Recognition of a DUF1878 family protein by an antibody Fv

The target was a DUF1878 family protein from Bacillaceae. Its binding site spanned several helices and adjoining loops, where hydrophobic side chains lay among charged and polar ones. All structures and effects on binding described here were predicted by computer, and none was measured in a laboratory.

Target sequence: MTNYDIGEKIKMLEYHQKLLLKMVKETNLKFDFLIVEKSLSQKETGDILALCEKLSIDMKKQKAEGFVHFHPLFHEFQAGLQPKLEAREVIEACVEQGLFLPLMLEMKKYC

Starting heavy and light variable domains: VH: EVTLKESGPALVKPTQTLTLTCTFSGFSFNILGELVGWIRQPPGKALEWLANIQLNDKKYYNPSLKNRLTISKDTSKNQVVLTMTNMDPVDTATYYCARGLGHSRVVWGQGTMVTVSS VL: DIQMTQSPSSLSASVGDRVTITCLASEDISEALAWYQQKPGKAPKLLIRAADILASGVPSRFSGSGSGTDYTLTISSLQPEDFATYYCQQQYSNTYTFGGGTKVEIK

Structure prediction before any mutation:
Amino acid sequence: MTNYDIGEKIKMLEYHQKLLLKMVKETNLKFDFLIVEKSLSQKETGDILALCEKLSIDMKKQKAEGFVHFHPLFHEFQAGLQPKLEAREVIEACVEQGLFLPLMLEMKKYC
Amino acid sequence: EVTLKESGPALVKPTQTLTLTCTFSGFSFNILGELVGWIRQPPGKALEWLANIQLNDKKYYNPSLKNRLTISKDTSKNQVVLTMTNMDPVDTATYYCARGLGHSRVVWGQGTMVTVSS
Amino acid sequence: DIQMTQSPSSLSASVGDRVTITCLASEDISEALAWYQQKPGKAPKLLIRAADILASGVPSRFSGSGSGTDYTLTISSLQPEDFATYYCQQQYSNTYTFGGGTKVEIK
């Protein structure tokens, strides 16, 4: 198999991906859709999930300590995303898919 | 199509351990945010959440019942299992399993009535 | 624990009426609230999540609103099939507390 053959195979898979995205555009799985649309790797996706898990724990602790404003958590969230992602779109996708709901609904206030 | 069915004993004596099994089909592993869990409803009373498990094996328990509950899954059998220790007549209820994205419940089983009496 | 106070506990209404059900949380739940419909002998059915997001397949006559501690489910034009008990549930804390329910009866 040549480098040309691999290149043509990748082009075919990218074409199939675009077709599949059209077929499922109205999905409830908005986070998964965002991952595919922005071409995030499994590692990059894992980094986002780990960030959100950490921030969820931090937010719960801060609320127990009496905090009512979470600008620093929002800044940390925003700073921890890959450059191709915006905080608003990730928050919307997570809310629609039901991921990290308490965190995402709080973070939504800062958009 | 996703379906869920609860199974287990209809009658349990006080102090015994209840084991309930939720068997499901059409359930896709590796979908982020999916949870399967248990909710109960005493006759004529409000719904009460018990426990959830994620497909990545993360577990959540009602804090007021945490010492009595264990949730587990067997993905090869498409099952989620709840055990509840030290049953009491006040635990008489219909027990539901439910599946959803995050903590919202989208698909519920039909429920199974469990009566706790001597 | 976050307590959920639901009112009224029951109501009677005619087909076509606008029905409003309220749910009060003991603390700010940041719109992490779901509404369920339960018909007699049946499992609950999700109507609304995140306070105002309509679940798939739910008629548009159902809507949710609210923020902070005060939340409302509205049925804009009551239909015969809407005879049921309605529950709110907070999803902000790990207790996932349900409200006490509102039974809606059709006159």

Numbering runs sequentially along each chain rather than by an antibody scheme. Binder residues are marked heavy or light, and all others belong to the target. Each variant was made from, and compared with, the best design up to that point, called the parent sequence.

In the starting model, heavy Ile31 rested on Leu29, heavy Leu32 on Phe31 and Leu99, heavy Leu101 on Gln97, and light Tyr92 on Pro102. Salt bridges joined heavy Lys58 to Glu53, light Asp28 to Lys109, and light Arg49 to Glu96.

The edit heavy p.Gly33Ala added a methyl group to a CDR-H1 residue that grazed Leu99. The predicted outcome, relative to the parent sequence, was a loss. The variant could not be placed reliably on the target, so no contacts explained the result. The loop may have needed the small size or backbone freedom of glycine.

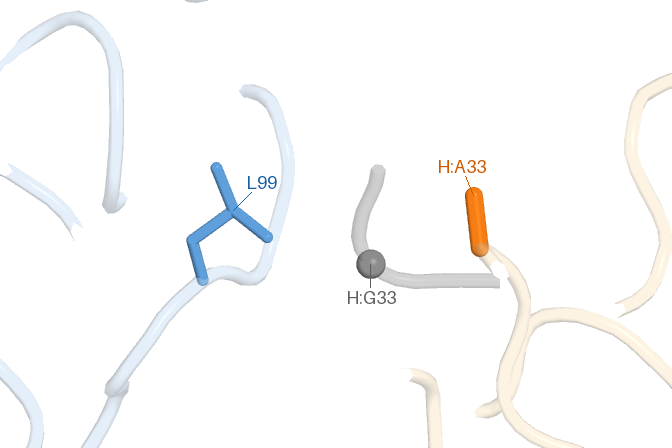
Heavy p.Gly33Ala is shown with the old residue in gray, the new one in orange and target Leu99 in blue. Dashes in these pictures mark polar contacts in a single prediction; a bond that most other predictions lack is treated as absent in the text.

In CDR-H3, heavy p.Gly102His replaced a glycine that lightly touched Gln97 and Gly98. This variant seemed, in the model, to bind less strongly than the parent sequence. Its position on the target was uncertain, and an imidazole ring may have been too bulky so near the target backbone.

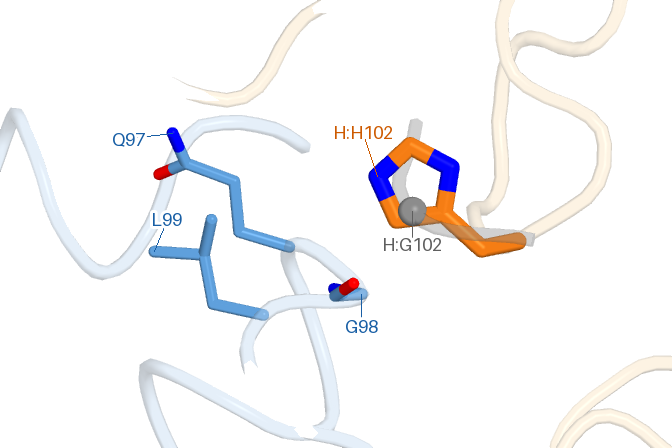
Heavy p.Gly102His is shown with target Gln97, Gly98 and Leu99.

Further along CDR-H3, heavy p.Arg105Lys changed a residue with no lasting target contact. The variant looked like a better predicted binder and became the parent sequence. The lysine kept the positive charge and just reached Asn28. Elsewhere, light Tyr92 gained a backbone hydrogen bond with Lys60, while light Asp28 and light Glu31 came near the similarly charged Glu106. These mixed changes suggested an indirect benefit through the seating of the Fv.

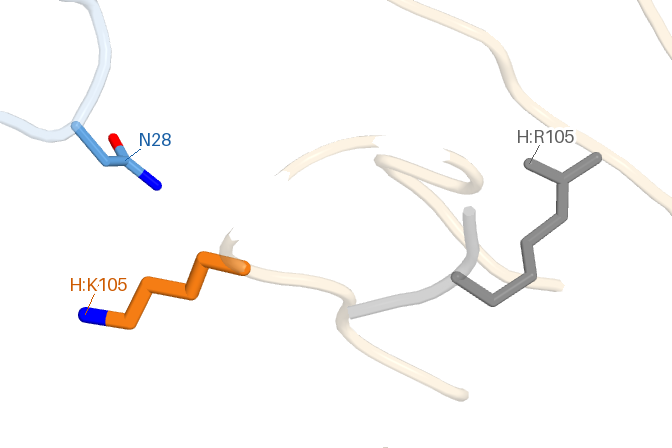
Heavy p.Arg105Lys is shown with target Asn28.

The edit light p.Ala50Met lengthened a CDR-L2 side chain that sat against Leu105. This binder was predicted to underperform the parent sequence. Methionine only skimmed Val95 and Leu105, and the Fv shifted. Light Asp28 switched its salt bridge from Lys63 to Lys109, and Lys63 hydrogen-bonded to light Tyr92 in place of light Ser30. The longer side chain probably did not fit the space that alanine had occupied.

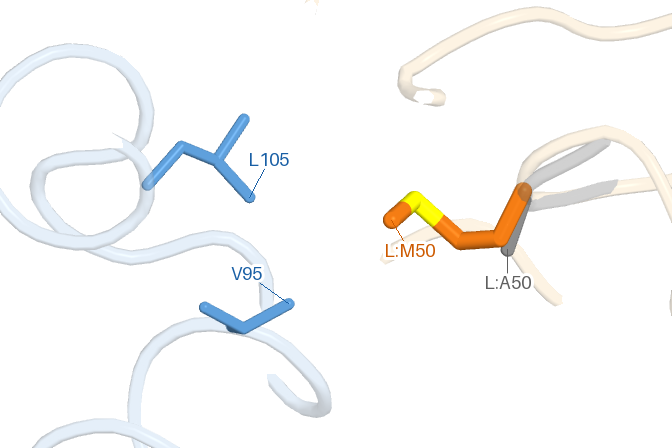
Light p.Ala50Met is shown with target Val95 and Leu105.

One variant combined heavy p.His103Gln with light p.Glu31Val. The CDR-H3 histidine had lain against Gln97 and hydrogen-bonded to its backbone, while the CDR-L1 glutamate had paired with Lys109 near Glu106. The prediction looked like a large step backward. No dependable arrangement of the complex emerged. Removing a salt bridge may have contributed, but the two edits could not be judged separately.

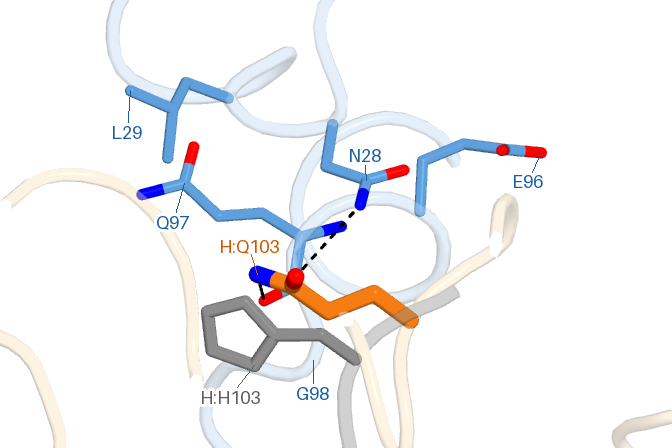
Heavy p.His103Gln is shown with target Asn28, Leu29, Glu96, Gln97 and Gly98.

The same glutamate was shortened by light p.Glu31Asp, alongside heavy p.Leu32Ser, which removed a CDR-H1 leucine nestled against Phe31, Leu49 and Leu99. When the pair was modeled, the complex was destabilized. Serine kept a backbone hydrogen bond with Gln97 but lost the hydrophobic contacts, and aspartate lay against Leu105 without pairing with Lys109. Either loss could have accounted for the result.

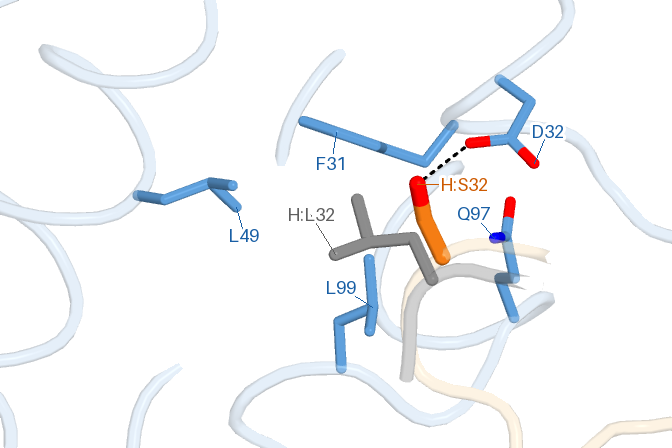
Heavy p.Leu32Ser is shown with target Phe31, Asp32, Leu49, Gln97 and Leu99.

In CDR-L3, light p.Tyr92Trp enlarged an aromatic residue that rested on Lys60, Lys63 and Pro102. Against the parent sequence, the computed outcome was a loss. Tryptophan preserved those contacts and the backbone hydrogen bond with Lys60, and also reached Met59, while light Ser30 lost its packing against Glu106. The larger ring may have disturbed the neighboring loop, although the contacts gave no clear cause.

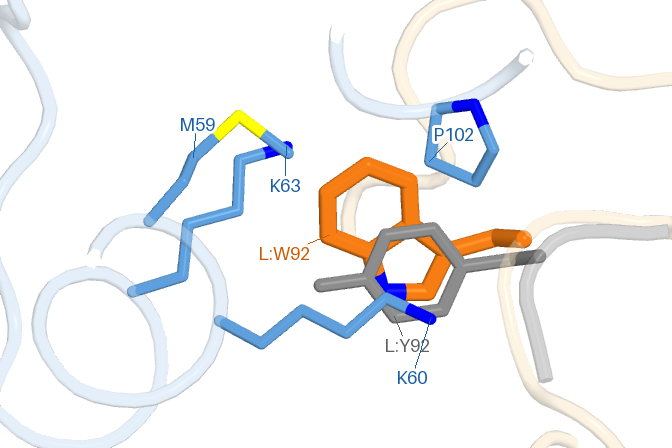
Light p.Tyr92Trp is shown with target Met59, Lys60, Lys63 and Pro102.

The edit light p.Ser30Leu replaced a CDR-L1 serine that hydrogen-bonded to Lys63 and Glu106. The variant was predicted to bind far less strongly than the parent sequence. Leucine lay against Leu105 and Glu106 without either bond, and light Asp28 lost its salt bridge to Lys63. A larger, nonpolar side chain probably disrupted this small polar network.

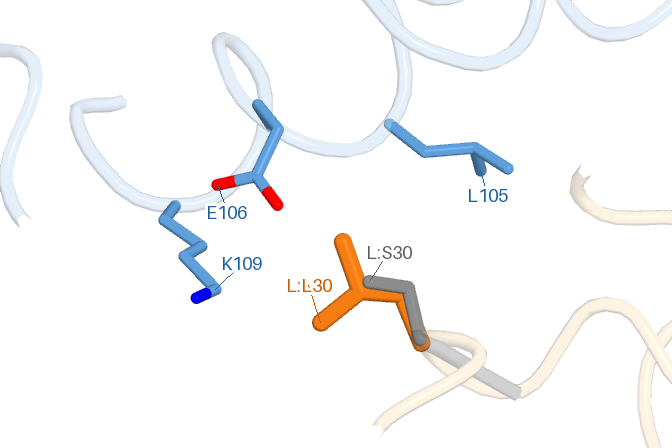
Light p.Ser30Leu is shown with target Leu105, Glu106 and Lys109.

Two partners of Glu96 changed together in heavy p.Ser104Phe and light p.Arg49Tyr. The CDR-H3 serine had hydrogen-bonded to its backbone and side chain, and the framework arginine had formed a salt bridge with it while bonding to the Val95 backbone. In the model, the variant looked like a far worse binder than the parent sequence. Phenylalanine leaned on Asn28 and Glu96, tyrosine found no steady partner, and light Tyr92 lost hold of Lys60 and Lys63. Depriving Glu96 of polar partners was a likely cost, though each edit's share was unknown.

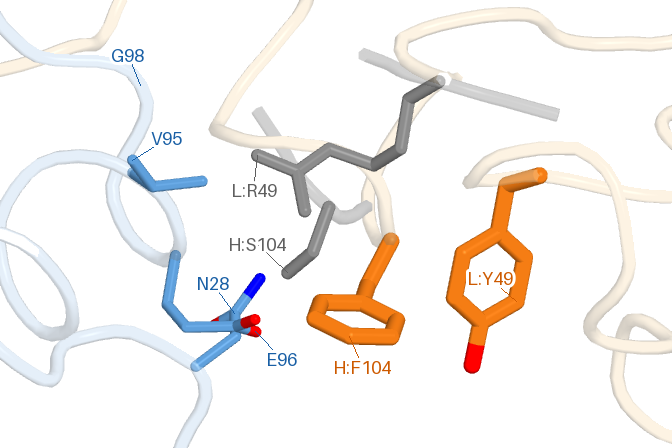
Heavy p.Ser104Phe and light p.Arg49Tyr are shown with target Asn28, Val95, Glu96 and Gly98.

The single edit light p.Arg49Phe replaced that same partner of Val95 and Glu96. This binder was expected to underperform the parent sequence. The ring made no persistent target contact, and light Tyr92 lost its backbone hydrogen bond with Lys60. An aromatic group apparently could not stand in for the charge and hydrogen-bond donors of arginine.

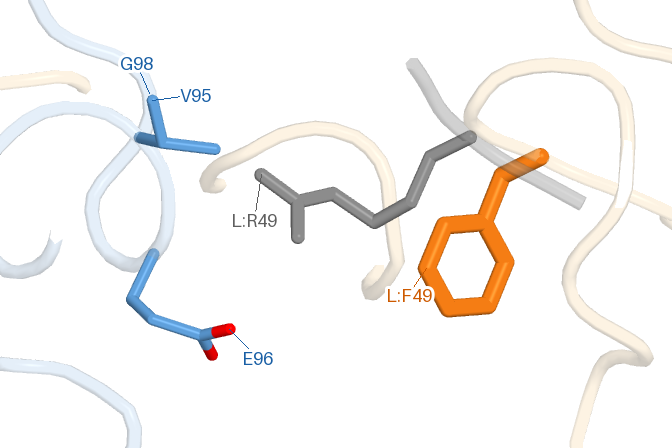
Light p.Arg49Phe is shown with target Val95, Glu96 and Gly98.

With light p.Ser30Asn, an amide replaced the hydroxyl that linked Lys63 and Glu106. The computed result was a long step backward. Asparagine hydrogen-bonded to Glu106, Lys109 and the Pro102 backbone, but not to Lys63, and light Glu31 lost its salt bridge to Lys109. Taken with the leucine variant, this suggested that the small size and geometry of serine mattered, and that polarity alone was insufficient.

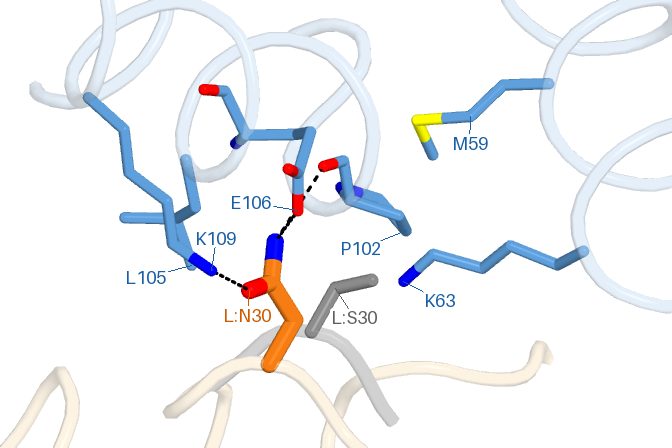
Light p.Ser30Asn is shown with target Met59, Lys63, Pro102, Leu105, Glu106 and Lys109.

The edits heavy p.Gly102Ala and light p.Tyr92Phe altered a glycine that brushed Gly98 and Leu101 and the tyrosine lying on Lys60, Lys63 and Pro102. When they were modeled, the stability of the complex was essentially unaffected, and the parent sequence was retained. Alanine grazed Gly98, while phenylalanine kept Lys63 and Pro102 but lost Lys60. Both edits may have been tolerated, or their effects may have canceled.

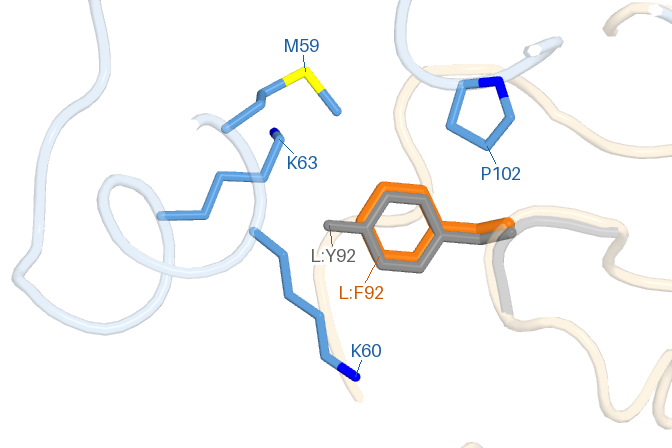
Light p.Tyr92Phe is shown with target Met59, Lys60, Lys63 and Pro102.

In CDR-H1, heavy p.Asn30Ser shortened a residue that had no regular contact with the target. The predicted outcome was a gain over the parent sequence, and the edit was carried forward. Serine likewise found no steady partner, although heavy Lys105 settled against Asn28. The local contacts did not explain the improvement.

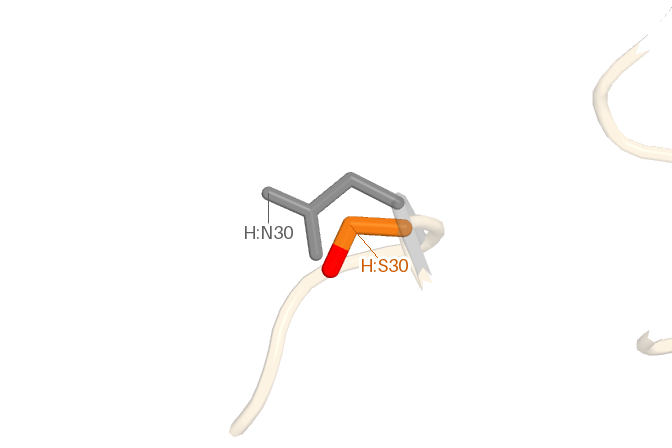
Heavy p.Asn30Ser is shown with no target residue near enough to draw.

The edit heavy p.His103Leu replaced the histidine resting on Gln97. The modeled variant seemed to bind less strongly than the parent sequence. Leucine touched both Gln97 and Gly98, but a wholly nonpolar side chain may have been a poor match for their amide and backbone groups.

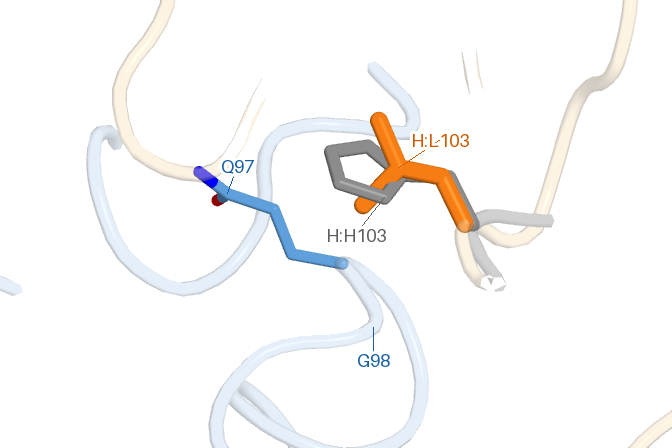
Heavy p.His103Leu is shown with target Gln97 and Gly98.

Another variant joined heavy p.Gly33Thr, at the glycine beside Leu99, with light p.Arg49Tyr, at the arginine bonded to the Val95 backbone. It looked like a much worse predicted binder than the parent sequence. No reliable placement was obtained, leaving the cause unresolved, but the result agreed with the losses from single edits at both positions.

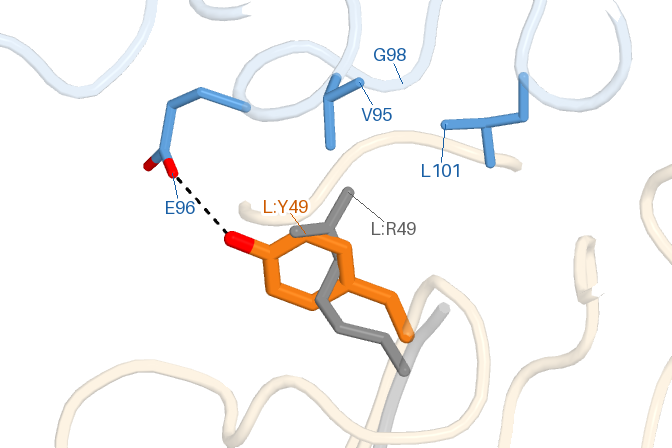
Light p.Arg49Tyr is shown with target Val95, Glu96, Gly98 and Leu101.

Adjacent CDR-H3 residues changed in heavy p.Gly102Thr and heavy p.His103Ser. The glycine had skimmed Gly98 and Leu101, and the histidine had leaned on Gln97. This binder was predicted to outbind the parent sequence, and both edits were kept. Threonine fitted against Gly98 and hydrogen-bonded to its backbone, serine maintained contact with Gln97, and heavy Ser30 gained hydrogen bonds to Asp32 and Gln97. Compact hydroxyl side chains plausibly let both heavy-chain loops settle against the target, although neither edit was tested alone.

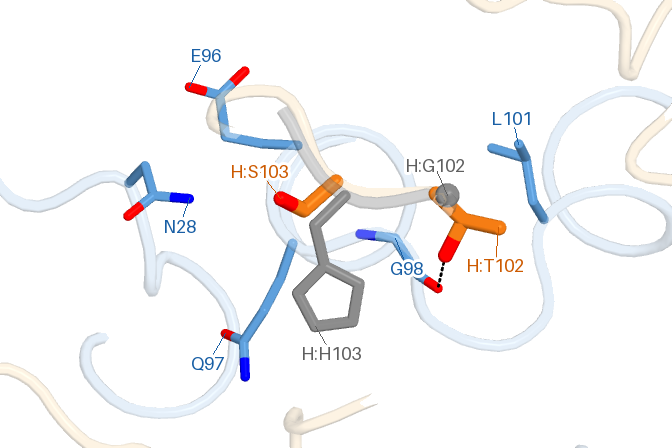
Heavy p.Gly102Thr and heavy p.His103Ser are shown with target Asn28, Glu96, Gln97, Gly98 and Leu101.

The edits heavy p.Gly33Trp and light p.Ser30Tyr put aromatic residues in place of the glycine near Leu99 and the serine bonded to Lys63 and Glu106. In the prediction, this looked like a major step backward. Tryptophan made no lasting contact, and tyrosine merely lay against Lys63, which lost its salt bridge with light Asp28. Heavy Ser30 also lost its bond to Gln97. Excess bulk at either or both positions was the likely cause.

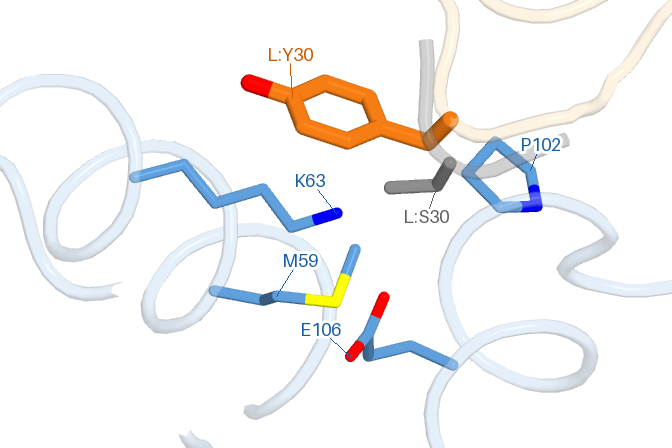
Light p.Ser30Tyr is shown with target Met59, Lys63, Pro102 and Glu106.

The pair heavy p.Ser30Leu and light p.Tyr92Val replaced a serine that touched Leu29 and bonded to Asp32 and Gln97, and the tyrosine spanning Lys60, Lys63 and Pro102. The modeled complex was destabilized relative to that of the parent sequence. Leucine had no steady partner, and valine reached only Pro102. New contacts elsewhere, including heavy Ile31 against Leu29, apparently did not make up for the combined losses.

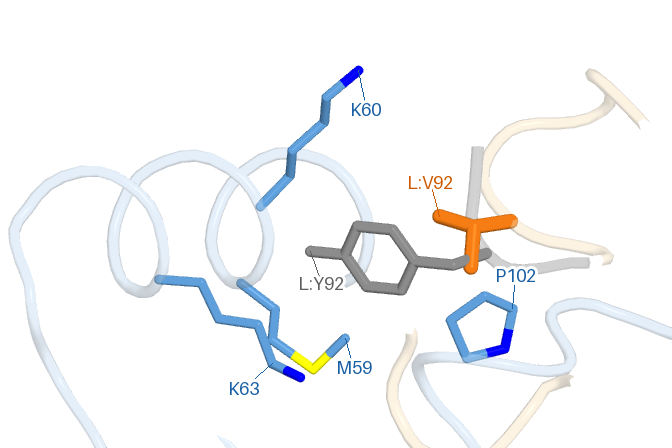
Light p.Tyr92Val is shown with target Met59, Lys60, Lys63 and Pro102.

The best design overall carried the heavy-chain edits p.Asn30Ser, p.Gly102Thr, p.His103Ser and p.Arg105Lys, with the light chain unchanged. It was predicted to bind far better than the starting design, and its interface was modeled with confidence.

Final sequence: VH: EVTLKESGPALVKPTQTLTLTCTFSGFSFSILGELVGWIRQPPGKALEWLANIQLNDKKYYNPSLKNRLTISKDTSKNQVVLTMTNMDPVDTATYYCARGLTSSKVVWGQGTMVTVSS VL: DIQMTQSPSSLSASVGDRVTITCLASEDISEALAWYQQKPGKAPKLLIRAADILASGVPSRFSGSGSGTDYTLTISSLQPEDFATYYCQQQYSNTYTFGGGTKVEIK

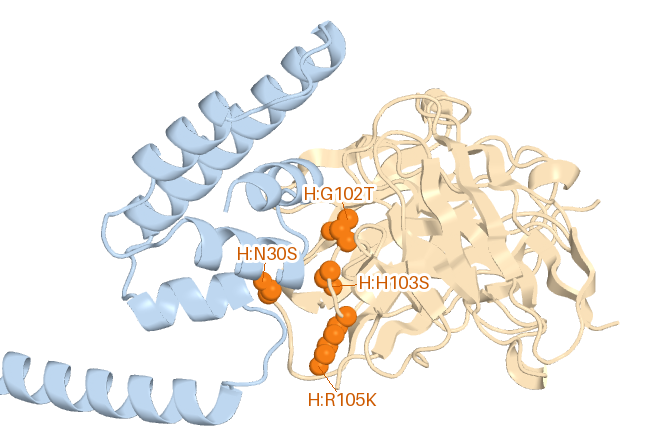
The final complex is shown with the target in pale blue, the binder in pale orange and the side chains that differ from the start as orange spheres.

On the heavy chain, the predictions favored small, hydroxyl-bearing side chains facing the target from Glu96 to Gly98. Heavy Thr102 bonded to the Gly98 backbone, heavy Ser103 lay against Gln97, heavy Ser104 bonded to Glu96, and heavy Ser30 linked Asp32 and Gln97. Around them, heavy Leu32 supplied hydrophobic contact with Phe31, heavy Lys105 rested on Asn28, and heavy Lys58, which was never varied, paired with Glu53.

On the light chain, they favored light Ser30 between Lys63 and Glu106, flanked by the acidic light Asp28 and light Glu31, which paired with Lys63 and Lys109. They also favored light Arg49 as a donor to the Val95 backbone, the small light Ala50 against Leu105, and a ring the size of light Tyr92 across Lys60, Lys63 and Pro102. They argued against enlarging heavy Gly33, light Ser30 or light Ala50, against aromatic replacements for light Arg49, and against histidine at heavy position 102 or leucine at heavy position 103. Overall, the models preferred compact side chains with well-placed hydrogen bonds to added hydrophobic bulk.